Student: A methionine sits in a loop of this site, on a response regulatory domain-containing protein from Pseudomonas, and the binder facing it is a nanobody.

The target sequence is: MKPRSLDIQRQILVLEDDPRQRELLTEILTEQGLNVVAVASSDDALAHMDTRGSDTKLVIADVNVPGMLDGLAFAQLAAASWPTVPFIIISGYIDQDLAILPRRAAFLPKPWGVDDLCQLVENLLPRR

The starting nanobody, numbered sequentially rather than by an antibody scheme, is: QVQLQESGGGLVQPGGSLRLSCAASGDISSVYFYGWYRQAPGHQRELVAVKAKDIGPLYTESVKGRFTISRDNARKMVYLQMNSLKPEDTAVYYCNARIRDSSGGRRRVIVYWGQGTQVTVSS

Folding the sequences together gives this model.
């Protein structure tokens, strides 16, 4: 009998360049039973979607990340290729609520709380 | 502050070509990203093409091979060459510029938009 692995159907991509916030997001989501892949740049996020996009059930992206794209531009581009994937966009800039969100997206302003994050995840990620 | 002004839109037959221009002015030295977006009636504004500082351009799938984004730093211009135009390319096209700002100790992205230019592809 092989060990039970995390359900691949619940894979979450986290794009966050701050290692403390990346670790915190990973811990919170893992405690919810989710399989987290965390990257620090939009270039690595693009590479992940190129190889694992069909396994990715939710993307959580901080807007201000290094790389070719900011996190919102990354989400907009990725949503064109993966239209059923939901996004949570994290931003500290209040006027970001005027930004163009992907069709299946929610905005999470900084500073964010665990309860607000978990509620958005529950709302966007289908029950298994 | 960044100001963007689009031009070059118009009416064109299917299979035709247009070149959109975006004149950028103001404090543009910090711009790390120029983009073209479009919005068709009844649809959400969507990203079409991106030109980051030193990296090759990226395109949404529906325009790959037909559209080319380019930049002329001396003239402070961003272009979108649109070839093999289709009726589904009909939209208002917007130029977009983005700056990373760290003033006040907070990291953020500031987004600037032009006013848009209409492209209509009609037989």
């Amino acid at each position: 009998m092989k060990p039970r692995s995390l359900d691949i159907q619940r894979q979450i991509l986290v794009l966050e360049d701050d290692p403390r916030q990346r670790e915190l997001l990973t811990e919170i989501l893992t405690e919810q039973g989710l399989n987290v892949v965390a990257v620090a740049s939009s270039d690595d996020a693009l590479a992940h979607m190129d190889t694992r996009g069909s396994d990715t059930k939710l993307v959580i992206a901080d807007v201000n990340v290094p790389g070719m794209l900011d996190g919102l531009a990354f989400a907009q581009l990725a949503a064109a290729s993966w239209p059923t994937v939901p996004f949570i966009i994290i931003s500290g800039y209040i006027d970001q609520d005027l930004a163009i969100l992907p069709r299946r997206a929610a905005f999470l302003p900084k500073p964010w709380g665990v309860d607000d994050l978990c509620q958005l995840v529950e709302n966007l990620l289908p029950r298994r | 502050q960044v100001q963007l002004q689009e031009s070059g839109g118009g009416l064109v037959q299917p299979g035709g070509s247009l070149r959109l221009s975006c004149a950028a002015s103001g404090d543009i030295s910090s711009v790390y990203f120029y983009g073209w977006y479009r919005q068709a009636p009844g649809h959400q504004r969507e990203l079409v093409a991106v030109k980051a500082k030193d990296i090759g351009p990226l395109y949404t799938e529906s325009v790959k091979g037909r559209f080319t984004i380019s930049r002329d730093n001396a003239r402070k211009m961003v272009y979108l060459q649109m070839n093999s135009l289709k009726p589904e390319d009909t939209a208002v096209y917007y130029c977009n510029a983005r700056i990373r700002d760290s003033s006040g100790g907070r990291r953020r992205v500031i987004v600037y938009w032009g006013q848009g230019t209409q492209v209509t592809v009609s037989s």

Tutor: That is the target's Met68, in a loop running from Val63 to Asp70, beside a helix carrying Ala73, Gln76 and Leu77. Every structure and effect here comes from a computed model of the interface, and none is measured.

Student: The first trial is Val109Ile in CDR3, where the valine rests against the target's Val63, Asn64 and Asp70. What happens?

Tutor: Computed binding is essentially unchanged. Isoleucine keeps Val63 and Asp70 but leaves Asn64, so its extra carbon seems to add little. The starting design remains the parent sequence, the best so far, on which each trial builds.

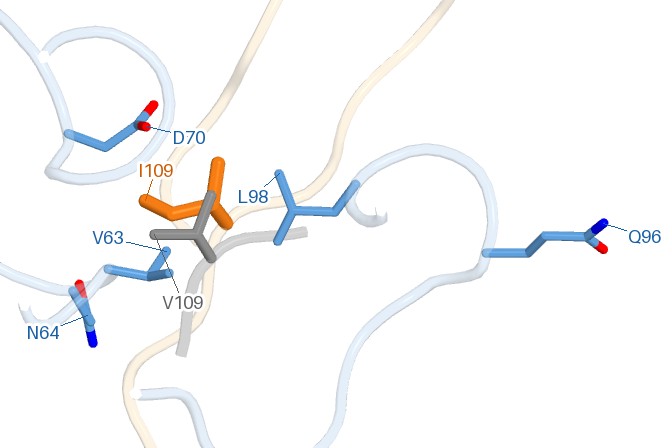
Val109Ile near the target's Val63, Asn64 and Asp70, with the old side chain gray, the new one orange and target residues blue. Only one of the repeated predictions is pictured each time, with dashes for its possible hydrogen bonds; the text goes by what most predictions agree on, which may be fewer bonds.

Student: What about Arg100Leu with Arg107Tyr, both in CDR3? Arg100 hydrogen-bonds to the backbone of the target's Val65. Arg107 forms a salt bridge with Asp17, touches Asn64 and hydrogen-bonds to its backbone.

Tutor: The predicted effect is negative, and the nanobody has no reliable placement. Both positive charges are gone, which may matter on this acidic surface, but the pair cannot show which loss counts.

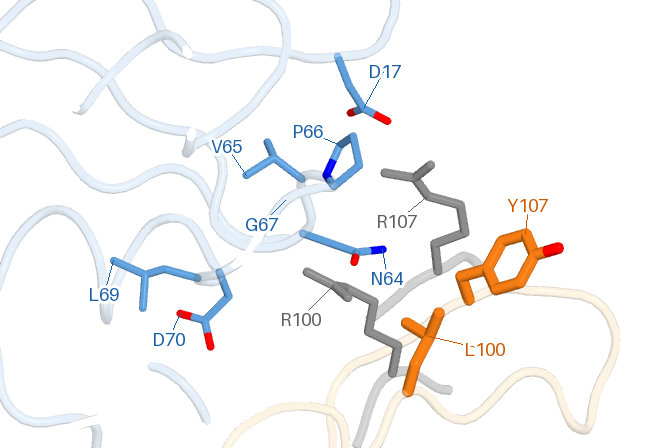
Arg100Leu and Arg107Tyr laid onto the earlier design's pose, near the target's Asp17, Asn64 and Val65.

Student: And Arg107Tyr alone, at that contact with Asp17 and Asn64?

Tutor: Computed binding goes down, again with an uncertain pose. Tyrosine is large and can hydrogen-bond, but it cannot form a salt bridge, so the charge facing Asp17 is probably what is missed.

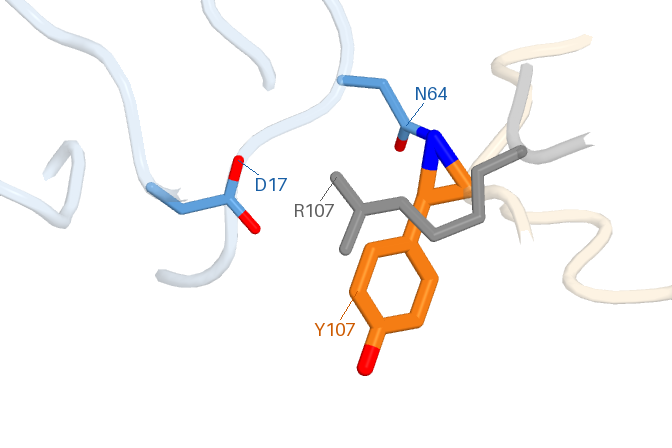
Arg107Tyr with the target's Asp17 and Asn64.

Student: In CDR2, Ala52 lies against the target's Met68. How does Ala52Tyr fare?

Tutor: It is expected to reduce affinity. The model gives no trustworthy arrangement to inspect, but a plausible reading is that a space suited to a methyl group cannot take an aromatic ring.

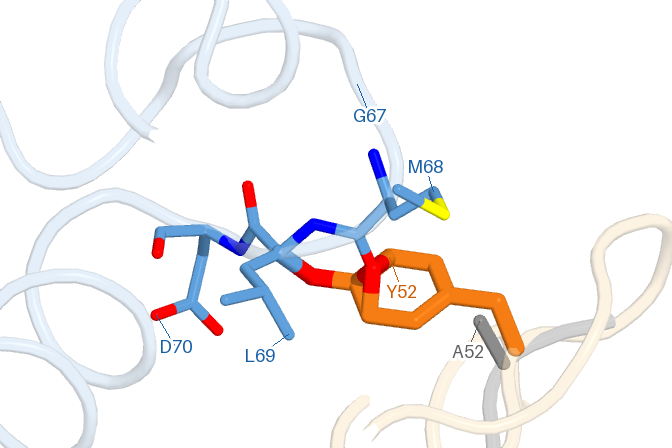
Ala52Tyr beside the target's loop from Gly67 to Asp70.

Student: Next come Ile55Ser and Arg98Thr. Ile55 in CDR2 touches the target's Met68, while Arg98 in CDR3 lies against Ala73 and Asp70, forming a salt bridge with the latter.

Tutor: Together they have a negative predicted effect and leave the pose unresolved. Serine offers Met68 little nonpolar surface, and threonine is short and uncharged. Either could be responsible.

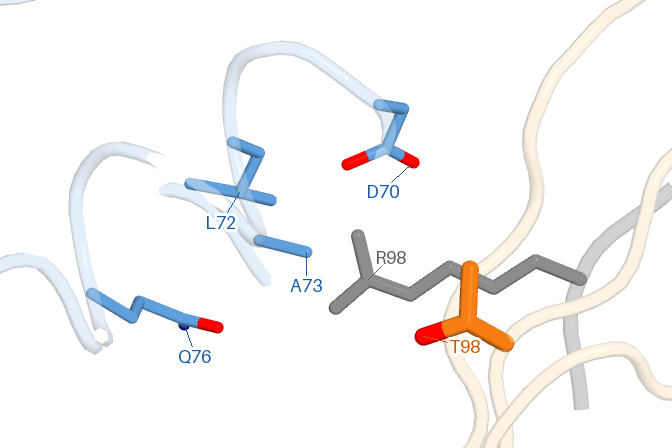
Arg98Thr with the target's Asp70, Leu72, Ala73 and Gln76.

Student: What of Tyr32Phe with Arg107Gly? Tyr32 in CDR1 touches and hydrogen-bonds to the target's Asp70, and Arg107 engages Asp17 and Asn64.

Tutor: Computed binding goes down, with no dependable pose. Glycine removes the charge and may loosen CDR3. That fits the earlier result at position 107, though this trial cannot separate the substitutions.

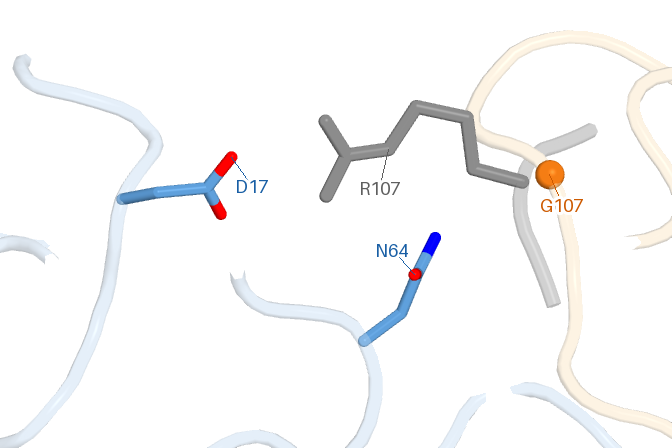
Arg107Gly laid onto the earlier design's pose, with the target's Asp17 and Asn64.

Student: Now take Phe33Leu with Val111Leu. Phe33 in CDR1 sits on the target's Leu69 and Ala73, and Val111 in CDR3 has no lasting contact.

Tutor: The predicted effect is positive, and this becomes the parent sequence. Leu33 meets Met68 and Leu69, Leu111 grazes Leu72, and the binder's Tyr32 stops packing against Asp70. A smaller, flexible side chain may fit the nonpolar loop residues better than a ring, but neither leucine can take the credit alone.

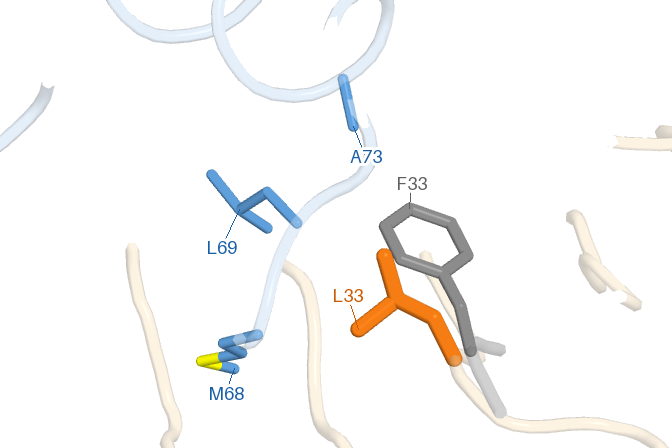
Phe33Leu with the target's Met68, Leu69 and Ala73.

Student: On that parent sequence, Tyr32 still hydrogen-bonds to Asp70. What does Tyr32Phe do by itself?

Tutor: It is expected to enhance affinity and is carried forward. Phe32 only brushes Met68 and Asp70. Elsewhere, the binder's Leu47 gains contact with Ala73, and its Gln44 loses a hydrogen bond to the backbone of the target's Arg103.

The contacts do not clearly explain the gain. Perhaps the hydroxyl's bond did not repay the cost of shedding water. The result also points toward Arg107Gly as the trouble in the earlier pair, although the parent sequence differs.

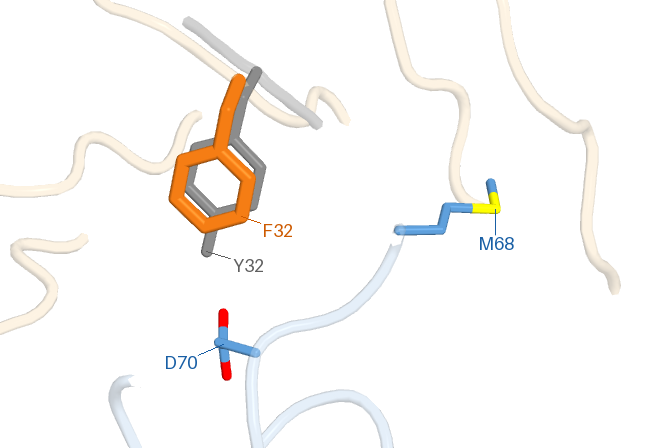
Tyr32Phe with the target's Met68 and Asp70.

Student: How about Arg107Ser, where the arginine still reaches Asp17 and Asn64?

Tutor: Computed binding goes down sharply, and no convincing pose emerges. Serine is polar but short and neutral. Every variant with tyrosine, glycine or serine here has fallen, suggesting that this position needs a positive charge with enough reach for Asp17.

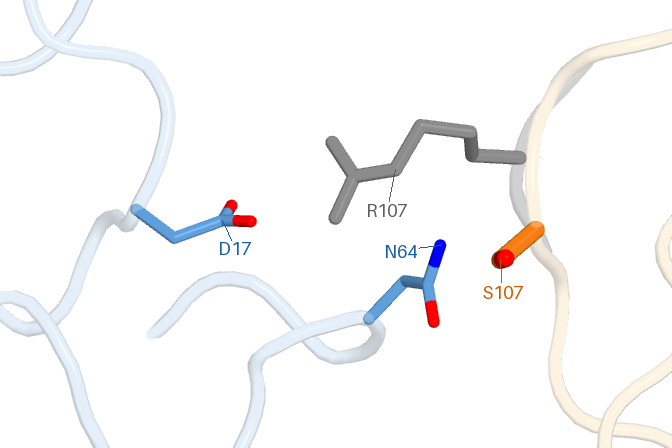
Arg107Ser with the target's Asp17 and Asn64.

Student: Ile55 makes its nonpolar contact with Met68. What follows from Ile55Arg?

Tutor: Computed binding goes up, so Arg55 joins the parent sequence. It keeps Met68 and adds a salt bridge to the target's Asp43. Arginine likely does both jobs, its carbon chain lying against the methionine while its charged tip reaches the acid.

Meanwhile, the binder's Leu47 leaves Ala73, and Arg107 trades packing against Asn64 for a hydrogen bond from its own backbone to that residue.

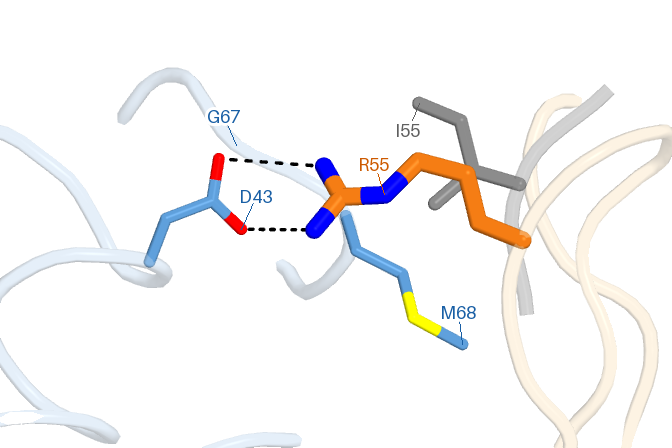
Ile55Arg with the target's Asp43, Gly67 and Met68.

Student: On either side of it in CDR2, Asp54 has no steady contact and Gly56 just skims Met68. What about Asp54Ala with Gly56Pro?

Tutor: The predicted effect is neutral, and the parent sequence stays. Ala54 is likewise free of the target, and Pro56 skims Met68 as before. These positions seem peripheral enough to accept this pair, even with proline stiffening the loop.

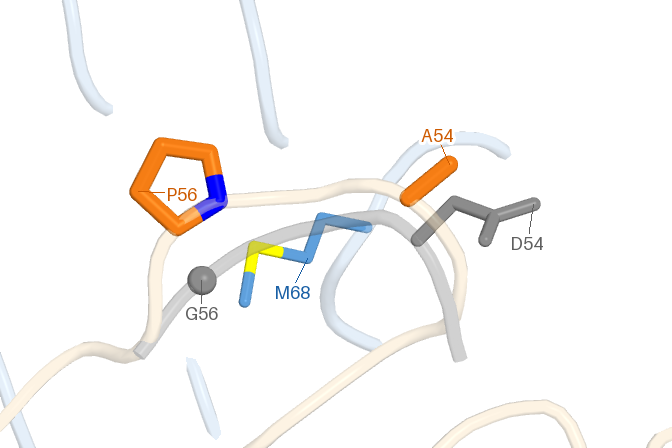
Gly56Pro and Asp54Ala near the target's Met68.

Student: In the current parent sequence, Leu111 rests on the target's Gln96. What does Leu111Asn do?

Tutor: Computed binding holds about level, so leucine is kept. Asn111 lightly touches Asp97 and Ile100, and the bond from the binder's Arg107 backbone to Asn64 disappears. Since a polar side chain serves about equally, this spot probably does not depend on nonpolar packing.

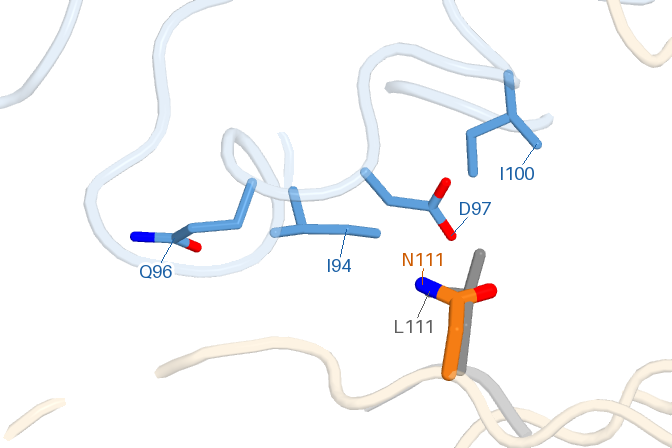
Leu111Asn with the target's Ile94, Gln96, Asp97 and Ile100.

Student: And Arg55Lys, where the arginine pairs with Asp43 and lies along Met68?

Tutor: It is expected to leave affinity much the same, and Arg55 stays. Lysine preserves both interactions, though the Arg107 backbone bond to Asn64 is absent here too. A long chain with a positive tip appears to be enough.

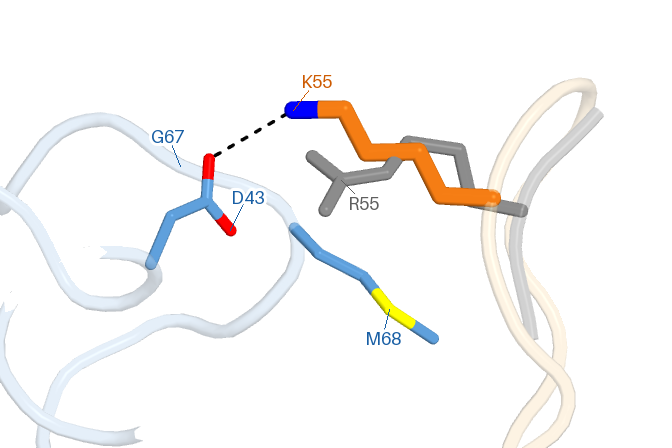
Arg55Lys with the target's Asp43, Gly67 and Met68.

Student: Arg100 now hydrogen-bonds to the backbones of the target's Val65 and Gly67. How does Arg100Lys compare?

Tutor: There is no appreciable predicted effect, so the parent sequence stands. Lysine retains the bond to Val65 but not Gly67, while the binder's Arg107 swaps its backbone bond to Asn64 for packing. Lysine can still donate to a backbone carbonyl, which may be all that is needed.

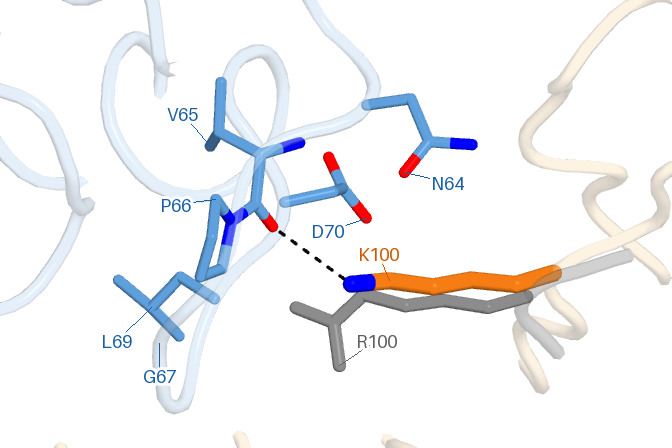
Arg100Lys beside the target's Asn64, Val65, Pro66 and Gly67.

Student: Consider Gly56Val with Arg100Ile. The glycine skims Met68, and the arginine has those bonds to Val65 and Gly67.

Tutor: The predicted effect is strongly negative, and the model cannot place the nanobody with confidence. Isoleucine's side chain cannot hydrogen-bond, and position 56 has tolerated proline, so suspicion falls on Arg100Ile. Still, it is never tried alone, and valine could distort CDR2.

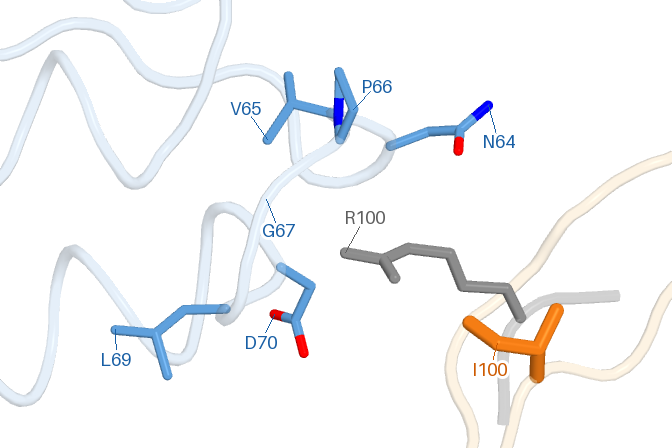
Arg100Ile beside the target's Asn64, Val65, Pro66 and Gly67.

Student: What about Leu33Ile with Arg108Trp? Leu33 now sits on the target's Leu69, and Arg108 in CDR3 lies against Tyr93.

Tutor: The pair is expected to reduce affinity and is not kept. Ile33 and Trp108 touch the same partners, so the contacts do not account for the drop. Branching nearer the backbone at position 33, or lost charge and added bulk at 108, might be the cause.

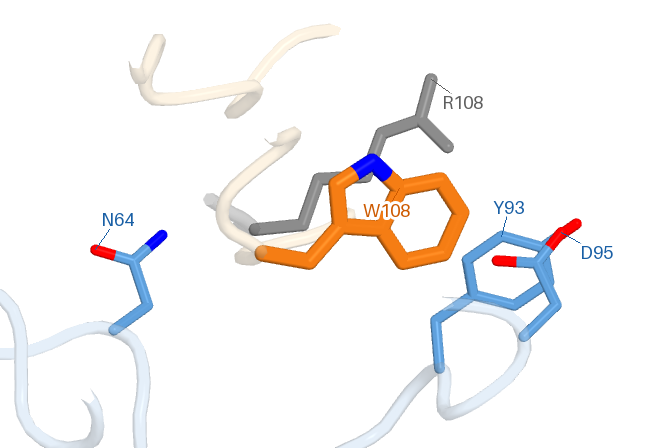
Arg108Trp with the target's Asn64, Tyr93 and Asp95.

Student: Which design comes out best overall?

Tutor: The one carrying Tyr32Phe, Phe33Leu, Ile55Arg and Val111Leu. Its computed binding is far above that of the start, and its interface is predicted with confidence.

Its sequence is: QVQLQESGGGLVQPGGSLRLSCAASGDISSVFLYGWYRQAPGHQRELVAVKAKDRGPLYTESVKGRFTISRDNARKMVYLQMNSLKPEDTAVYYCNARIRDSSGGRRRVILYWGQGTQVTVSS

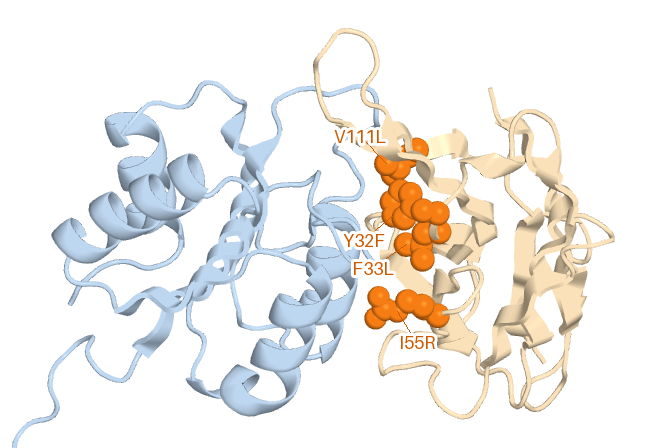
The whole final complex, with the target pale blue, the binder pale orange and side chains that differ from the start as orange spheres.

Student: So what does this target want from a binder?

Tutor: The predictions favor long, positive side chains facing its acids and exposed loop backbone. The clearest case is the binder's Arg107 at Asp17. Arginine or lysine suits position 55, which spans Met68 and Asp43, and position 100, which bonds to the backbone of Val65. Arg98 pairs with Asp70, though its contribution is never isolated.

Around the target's Met68, Leu69 and Asp70, they favor nonpolar residues that fit closely: phenylalanine at binder position 32, alanine at 52 and, less certainly, leucine at 33. The binder's Tyr37, Leu47 and Leu58 cover Gln76 and Leu77, and its Arg45 and Trp113 meet Ile100, all untested by substitution. Positions 109 and 111 allow some latitude, as do 54 and 56 for alanine and proline.

The predictions argue against a bulky ring at 52, against neutral residues at 107, and probably against nonpolar ones at 100.